# Minibinder variants against 3-oxoacyl-[acyl-carrier protein] reductase

The target was 3-oxoacyl-[acyl-carrier protein] reductase from Pseudomonadota.

Target sequence: MFDAAEAAFGGIDVLVNNAGIMMLSSLAQTDDENFDRQIGVNLRGTFNTLREAARRLRHGGRVINFSTSTVGLKLETYSVYAATKAAVETLTAIMAKEMRGRNITVNAIAPGPVATDLFLNDKSEELVARMAKMNPLERLGTPEDIASAVAFLAGPDGGWINGQTLRANGGMI

Starting binder: LSEEEKEELAVAFADSEGEEHKEKSYLYKKALVKAIVKKLSKKFRVLSVDEEGNAVLVDSKGKIRFVLMNSYV

Co-folded model of the target and the binder:
């Protein structure tokens, strides 16, 4: 990724880490394959890109990692998933400090529940209403809600927000 | 929450895996990437978006400004 960008384009300014997997299981029933896959994608994968960005992201750059509001919600069966994302939040805060002097911000976004119109079309109005009422804005989030937060952090207006995890969940928590 | 409500809530968190949830989670992540690219393309040119949803955007001089990683495979 970074080698190709430097060879062709002179480097990278903004990195967005959106990859992740969630495999729900109680702690007692979580097998090694489940655990290892979530660690490998959510934590190892994010770390690999952050290590390269720490070395090679251009001055004035931005890193936006994806956490999840389930870190704060602490829901049953989400333990390994939320733990991997909490680790990403810690990496975010510490990397922000290590980028001292390079004018780089490093932040995470922690989305709440999000649905597309296509996702919602086959759901009962009662189910959608119950999910929507889980936050005080009383609606499910959309991909556009999250994209707006990403664009803000990546742009010039987000330059004083650094080392933070921003919950984008309508006030659910 | 009822068991049905728990399953639908899990799908609304985009990273969900499993046979019943994988297709819907994939569609959410794809929609999210499209929304991010759309916001950024107002100021930057989209160079590529691959099948996994990884995206590269460049400035008017062709320099890479944004890389979005949606898959680490």
């Amino acid at each position: 990724m970074f080698d190709a960008a430097e060879a062709a384009f002179g480097g990278i300014d903004v990195l967005v880490n959106n990859a992740g997997i969630m495999m729900l299981s109680s702690l007692a029933q979580t097998d090694d394959e489940n655990f290892d896959r979530q660690i490998g994608v959510n934590l190892r994968g994010t770390f690999n890109t952050l290590r390269e960005a720490a070395r090679r992201l251009r001055h004035g750059g931005r890193v936006i990692n994806f956490s999840t509001s389930t870190v704060g919600l602490k829901l049953e069966t989400y333990s390994v998933y939320a733990a991997t994302k909490a680790a990403v939040e810690t990496l975010t805060a510490i990397m922000a400090k290590e980028m001292r002097g390079r004018n780089i911000t490093v932040n995470a976004i922690a989305p709440g529940p999000v649905a597309t119109d296509l996702f919602l079309n086959d759901k009962s109005e009662e189910l959608v209403a119950r999910m929507a009422k889980m936050n005080p804005l009383e609606r499910l989030g959309t991909p556009e809600d999250i994209a707006s937060a990403v664009a803000f952090l990546a742009g010039p207006d987000g330059g004083w927000i650094n080392g933070q995890t921003l919950r984008a969940n309508g006030g659910m928590i | 929450l009822s068991e049905e409500e728990k399953e639908e809530l899990a799908v609304a968190f985009a990273d969900s895996e499993g046979e019943e949830h994988k297709e819907k989670s994939y569609l959410y992540k794809k929609a999210l990437v499209k929304a991010i690219v759309k916001k950024l393309s107002k100021k930057f040119r989209v160079l590529s978006v691959d099948e996994e949803g990884n995206a590269v955007l460049v400035d008017s001089k062709g320099k890479i400004r944004f890389v979005l990683m949606n898959s680490y495979v």

Every structure and every effect on binding described here was predicted by computation, not measured.

## S16->W

The first mutant put tryptophan in place of S16, a binder loop residue that only grazed the target's M22. The prediction was about level with that for the starting binder, which remained the working design. W16 lay against target M22 and L24, while neighboring binder E17 lost contact with target M23, so the gain and loss may have canceled.

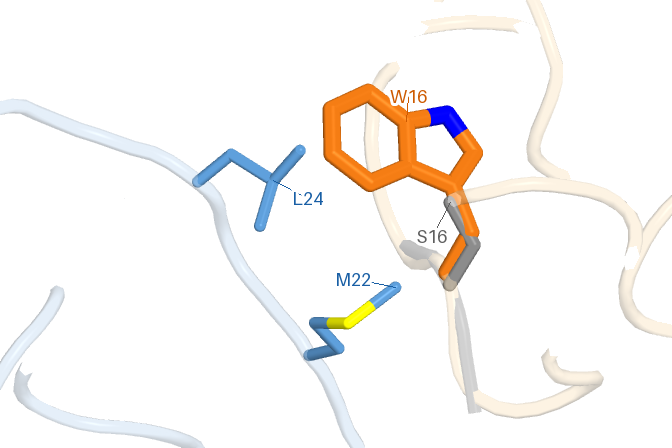
S16->W near target M22 and L24, with the old side chain gray, the new one orange and target residues blue. Dashes in these pictures mark polar contacts in a single prediction; the text goes by what most predictions agree on, which may be fewer bonds.

## E8->F

E8, in the binder's first helix, rested against target K123 and L127 and formed a salt bridge with the lysine. With phenylalanine there, the mutant came out ahead in the prediction and became the working design. F8 contacted target F119, L120, K123, L127, M131 and L140, and binder E4 gained a salt bridge to target R130. Burying a ring among these mostly hydrophobic side chains was probably worth more than the ion pair it displaced.

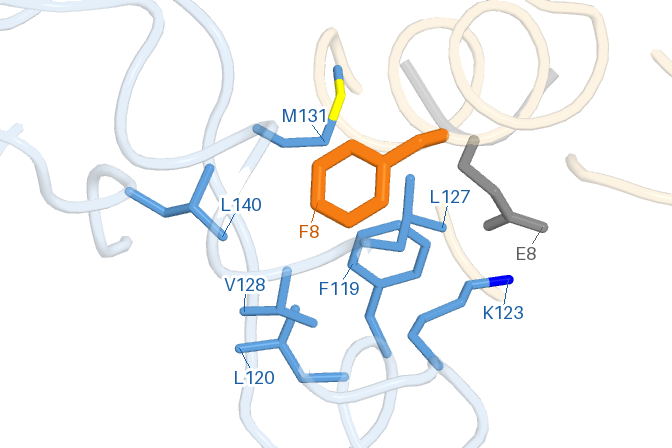
E8->F among target F119, L120, K123, L127, M131 and L140.

## K43->Y

K43, in the binder's second helix, had no consistent contact with the target. The calculation favored its replacement by tyrosine by a large margin, and the mutation was carried forward. Y43 lay against target A151, F152, G155 and P156, and binder F44 reached target A154, although binder K29 and K39 each lost a hydrogen bond. The broad ring likely extended the interface over a nonpolar patch poorly suited to a flexible, charged lysine.

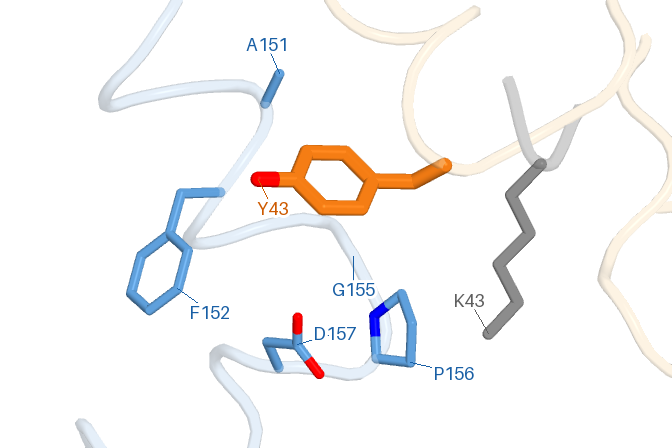
K43->Y beside target A151, F152, G155 and P156, with the old binder overlaid on the new pose.

## S71->A

S71, in the binder's terminal loop, sat against target N18. Alanine made no appreciable difference to the prediction and was not kept. A71 only brushed target N18 and A19, suggesting that the serine hydroxyl had contributed little.

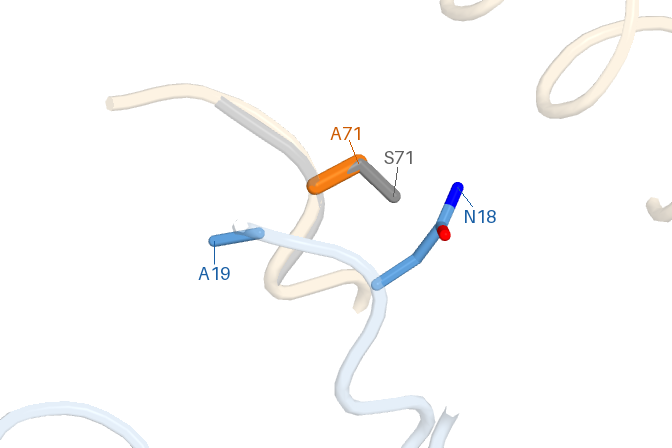
S71->A next to target N18 and A19.

## K29->S, V67->F and S71->L

Before these mutations, K29 in the binder's second helix hydrogen-bonded to the backbone of target N18, V67 in its third strand touched target V14, and its loop residue S71 touched target N18. The triple mutant scored below the working design and was dropped. S29 had no lasting target contact, F67 reached target V16 as well as V14, and L71 stayed against target N18. Serine may have been too short to replace the lysine's hydrogen bond, but none of these mutations was tested alone.

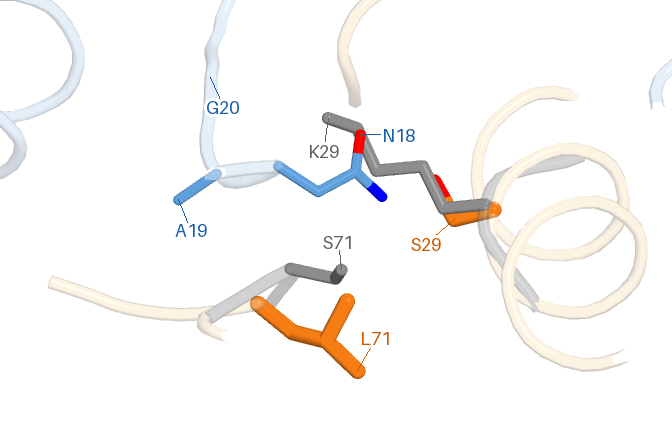
S71->L and K29->S around target N18, A19 and G20.

## R65->K

R65, in the binder's third strand, lay against target D13 and formed a salt bridge with it. The lysine mutant scored level with the working design, which stayed as it was. K65 kept the contact without the salt bridge, so that ion pair appeared dispensable.

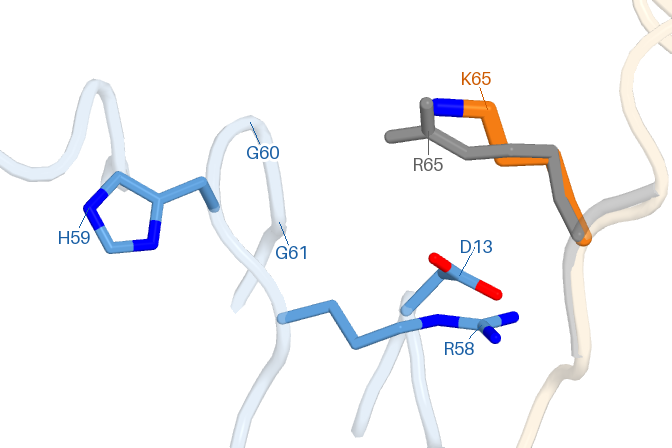
R65->K near target D13 and R58.

## G18->D, R65->K and F66->K

Binder loop residue G18 grazed target M22, and binder R65 paired with target D13. Next along the strand, F66 contacted target A5, F9 and I12, with backbone hydrogen bonds to target D13 and V14. The combination was favored by the calculation, and all three mutations entered the working design.

D18 still only grazed target M22, and K65 touched target D13. K66 lay against target G11 and I12 with the backbone bonds intact, and binder K29 regained a hydrogen bond to the backbone of target G20. These contacts did not clearly explain the gain. R65->K had been neutral alone, and neither of the other mutations was isolated.

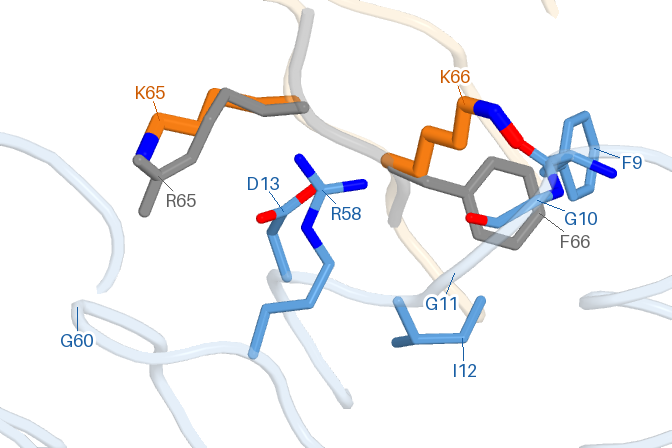
F66->K and R65->K near target F9, G11, I12, D13 and R58.

## L68->I

L68, in the binder's third strand, contacted target I12 and L15 and paired through its backbone with target V14 and V16. Isoleucine came out neither ahead nor behind, so leucine stayed. I68 made the same contacts and hydrogen bonds, consistent with a site that accepted either branching pattern.

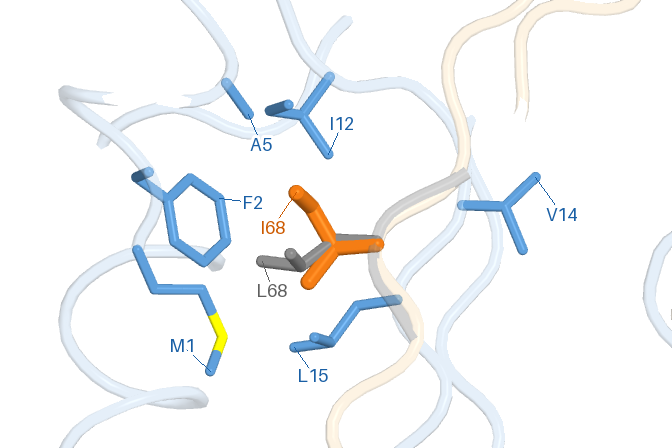
L68->I beside target I12, V14 and L15.

## K66->M, L68->I and V73->P

Binder K66 and L68 held the third strand to target D13, V14 and V16 through backbone hydrogen bonds, while the binder's last residue, V73, touched target V41. This mutant fell behind in the prediction and was set aside. M66 and I68 lost those bonds and rested on target V14 and V16, respectively, and P73 made no stable contact. The strand seemed to have slipped in register. Since L68->I alone had been neutral, suspicion fell on the other mutations or on the combination.

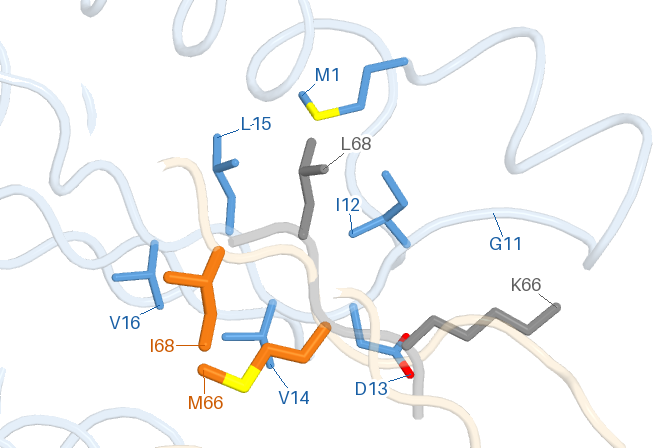
K66->M and L68->I along target G11 through V16.

## A31->L

A31, in the binder's second helix, touched target P143. Enlarging it to leucine left the prediction essentially unchanged, and the mutation was not adopted. L31 reached target T116 as well as P143, so there appeared to be room for a larger side chain but little reward for filling it.

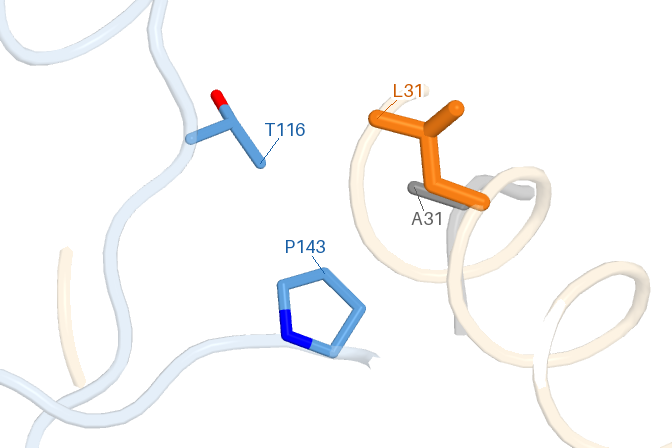
A31->L with target T116 and P143.

## E4->Q

In the binder's first helix, E4 lay against target L127 and formed a salt bridge with target R130. The calculation had no clear preference between glutamate and glutamine, and E4 was retained. Q4 kept the leucine contact but lost the salt bridge. That pair probably added little, as is common where water competes for the charges.

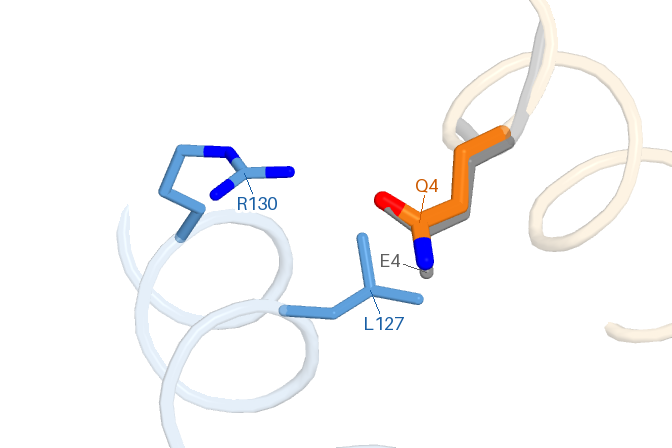
E4->Q near target L127 and R130.

## Y28->F, I36->F and K65->G

In the binder's second helix, Y28 contacted target V114 and P143, and I36 contacted target A147 and V150. Binder K65 touched target D13. Together the mutations were disfavored by the calculation, and none was kept.

F28 left target P143 for a patch made of V114, A115, T116 and F119. F36 met target V16, V150 and A151, and G65 only skimmed target D13 and R58. Binder A35, K39 and L40 each lost a contact, suggesting that the bulkier F36 had unseated the helix. Glycine could also have loosened the strand, and the mutant did not separate these possibilities.

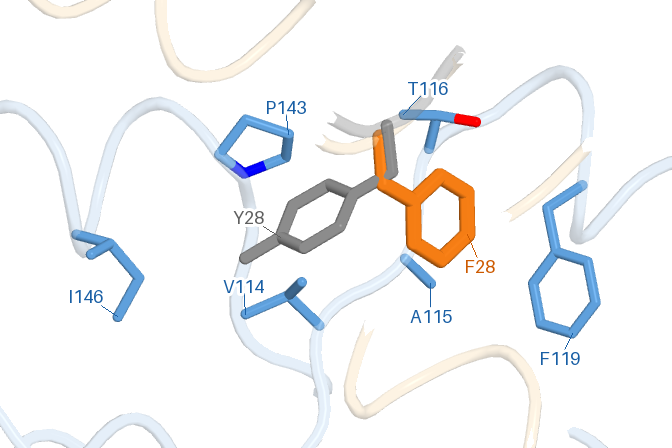
Y28->F among target V114, A115, T116, F119 and P143.

## E5->M

E5, in the binder's first helix, formed a salt bridge with target R130 and touched target M131. Methionine scored about the same and was not carried forward. M5 lay against both residues without the ion pair, while binder L9 and F13 lost contact with target M134 and L73, respectively. Any benefit from the added nonpolar surface may have been offset by these losses.

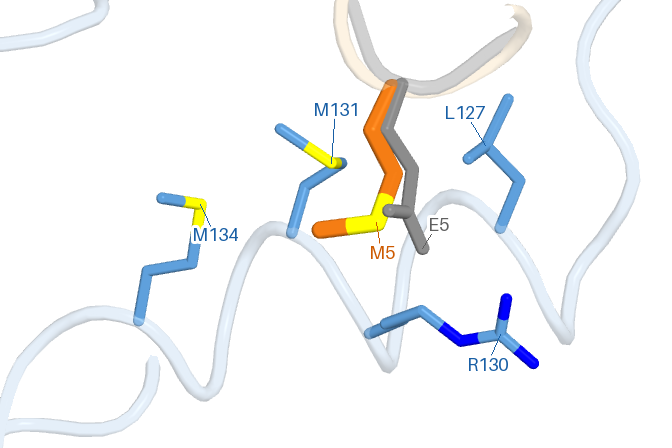
E5->M near target L127, R130, M131 and M134.

## K66->I

Binder K66 lay against target G11 and I12, its backbone hydrogen-bonded to target D13 and V14. The isoleucine mutant came out far behind in the prediction, and lysine stayed. I66 rested on target V14 and lost those hydrogen bonds, while binder K65 took over the backbone pairing with target D13. This again suggested a shifted strand. Isoleucine generally suits strands, but its branch close to the backbone may have fitted poorly at this spot.

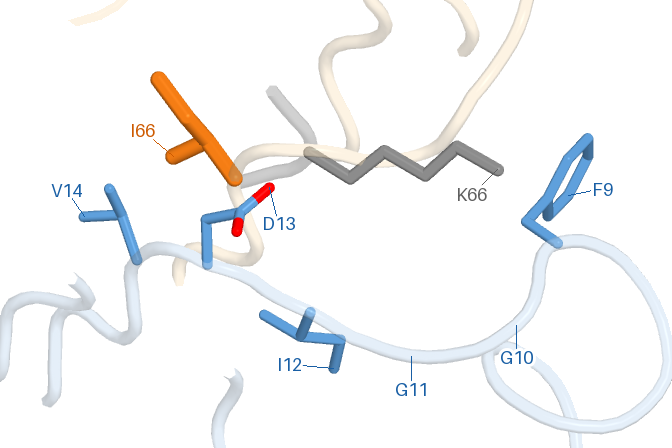
K66->I alongside target F9 through V14.

## Y28->F, K66->F and S71->A

Binder Y28 touched target V114 and P143, binder K66 paired with target D13 and V14, and binder S71 by now only brushed target N18 and A19. The mutant scored on a par with the working design and did not replace it. F28 and A71 kept the earlier contacts, and F66 met target F9 and I12 with the backbone pairing preserved.

Position 66 therefore seemed to depend more on that pairing than on a positive charge, which cautioned against crediting F66->K for the earlier gain. Y28->F also became a less likely cause of the loss seen with I36->F and K65->G.

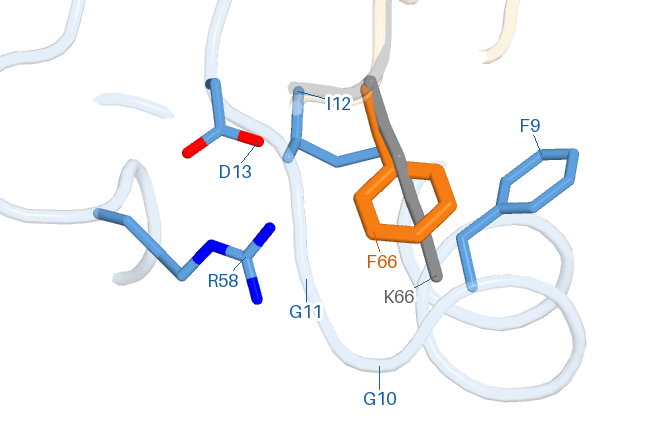
K66->F near target F9, G11, I12 and D13.

## L68->F

The side chain of binder L68 sat against target I12 and L15. Phenylalanine was neither favored nor disfavored, leaving the working design unchanged. F68 added contacts with target A5 and F9 and kept the backbone bonds to target V14 and V16. With leucine, isoleucine and phenylalanine all comparable, extra hydrophobic bulk apparently offered little once the strand was paired.

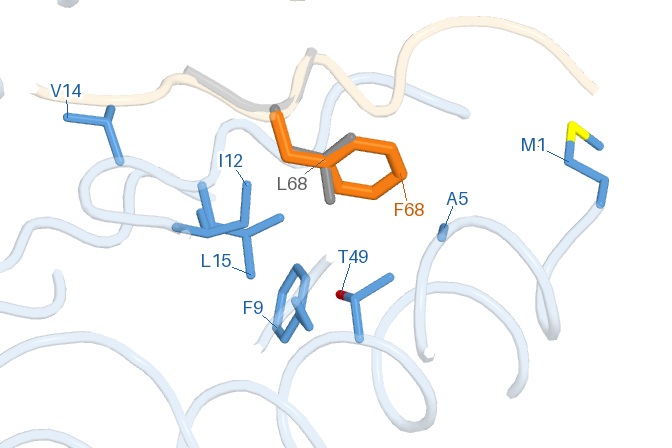
L68->F among target A5, F9, I12 and L15.

## E5->A

This mutation removed the carboxylate of binder E5, which had paired with target R130 while the residue touched target M131. The prediction hardly moved, and glutamate remained. A5 in the binder kept only the contact with target M131. Together with E5->M, this suggested that the position needed neither charge nor length.

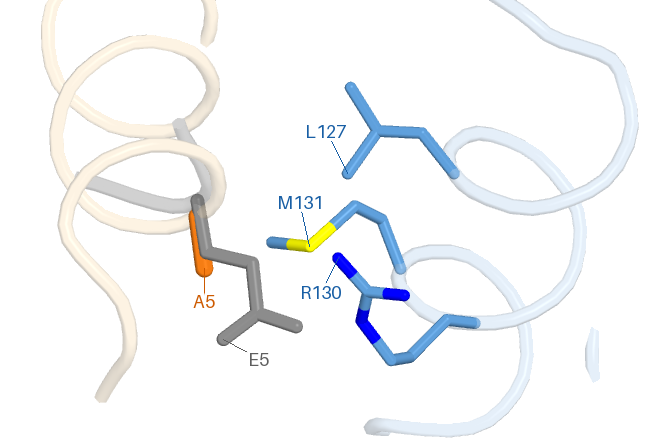
E5->A near target L127, R130 and M131.

## The final design and what the predictions favored

The best design carried E8->F, G18->D, K43->Y, R65->K and F66->K. It scored far above the starting binder, and its interface was predicted with confidence.

Final binder: LSEEEKEFLAVAFADSEDEEHKEKSYLYKKALVKAIVKKLSKYFRVLSVDEEGNAVLVDSKGKIKKVLMNSYV

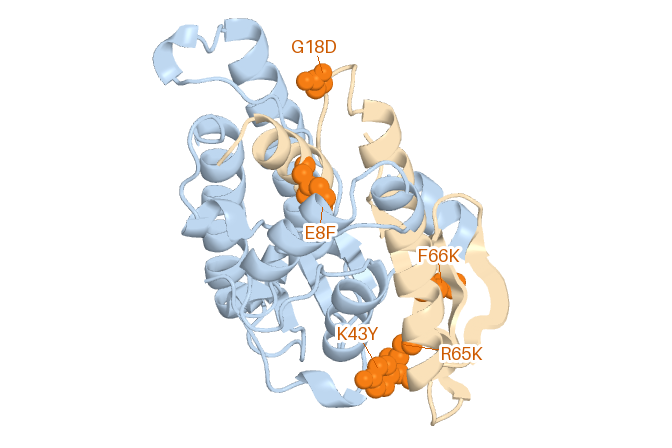
The final complex, with the target pale blue, the binder pale orange and side chains that differ from the start shown as orange spheres.

The predictions favored aromatic side chains at two nonpolar sites: binder F8 in the cluster around target F119, L127 and M131, and binder Y43 over target A151, F152, G155 and P156. Binder L9, F13, L32 and I36 supplied further hydrophobic contacts, while binder D15 hydrogen-bonded to target Y81, binder E17 paired with target R37, and binder K29 reached the backbone of target N18 and G20. These supporting roles were read from the modelled structure and were not tested singly.

The calculation also favored keeping binder positions 66 and 68 paired with the backbone of target D13, V14 and V16. Lysine or phenylalanine served at 66, and leucine, isoleucine or phenylalanine at 68. Individual salt bridges from binder positions 4, 5 and 65 appeared optional, and larger side chains at 16 and 31 brought no predicted gain.

The clearest thing to avoid was isoleucine at binder position 66. Shortening K29, enlarging I36, and introducing G65, M66 or P73 into the binder also warranted caution, although the predictions disfavored these only in combination with other mutations.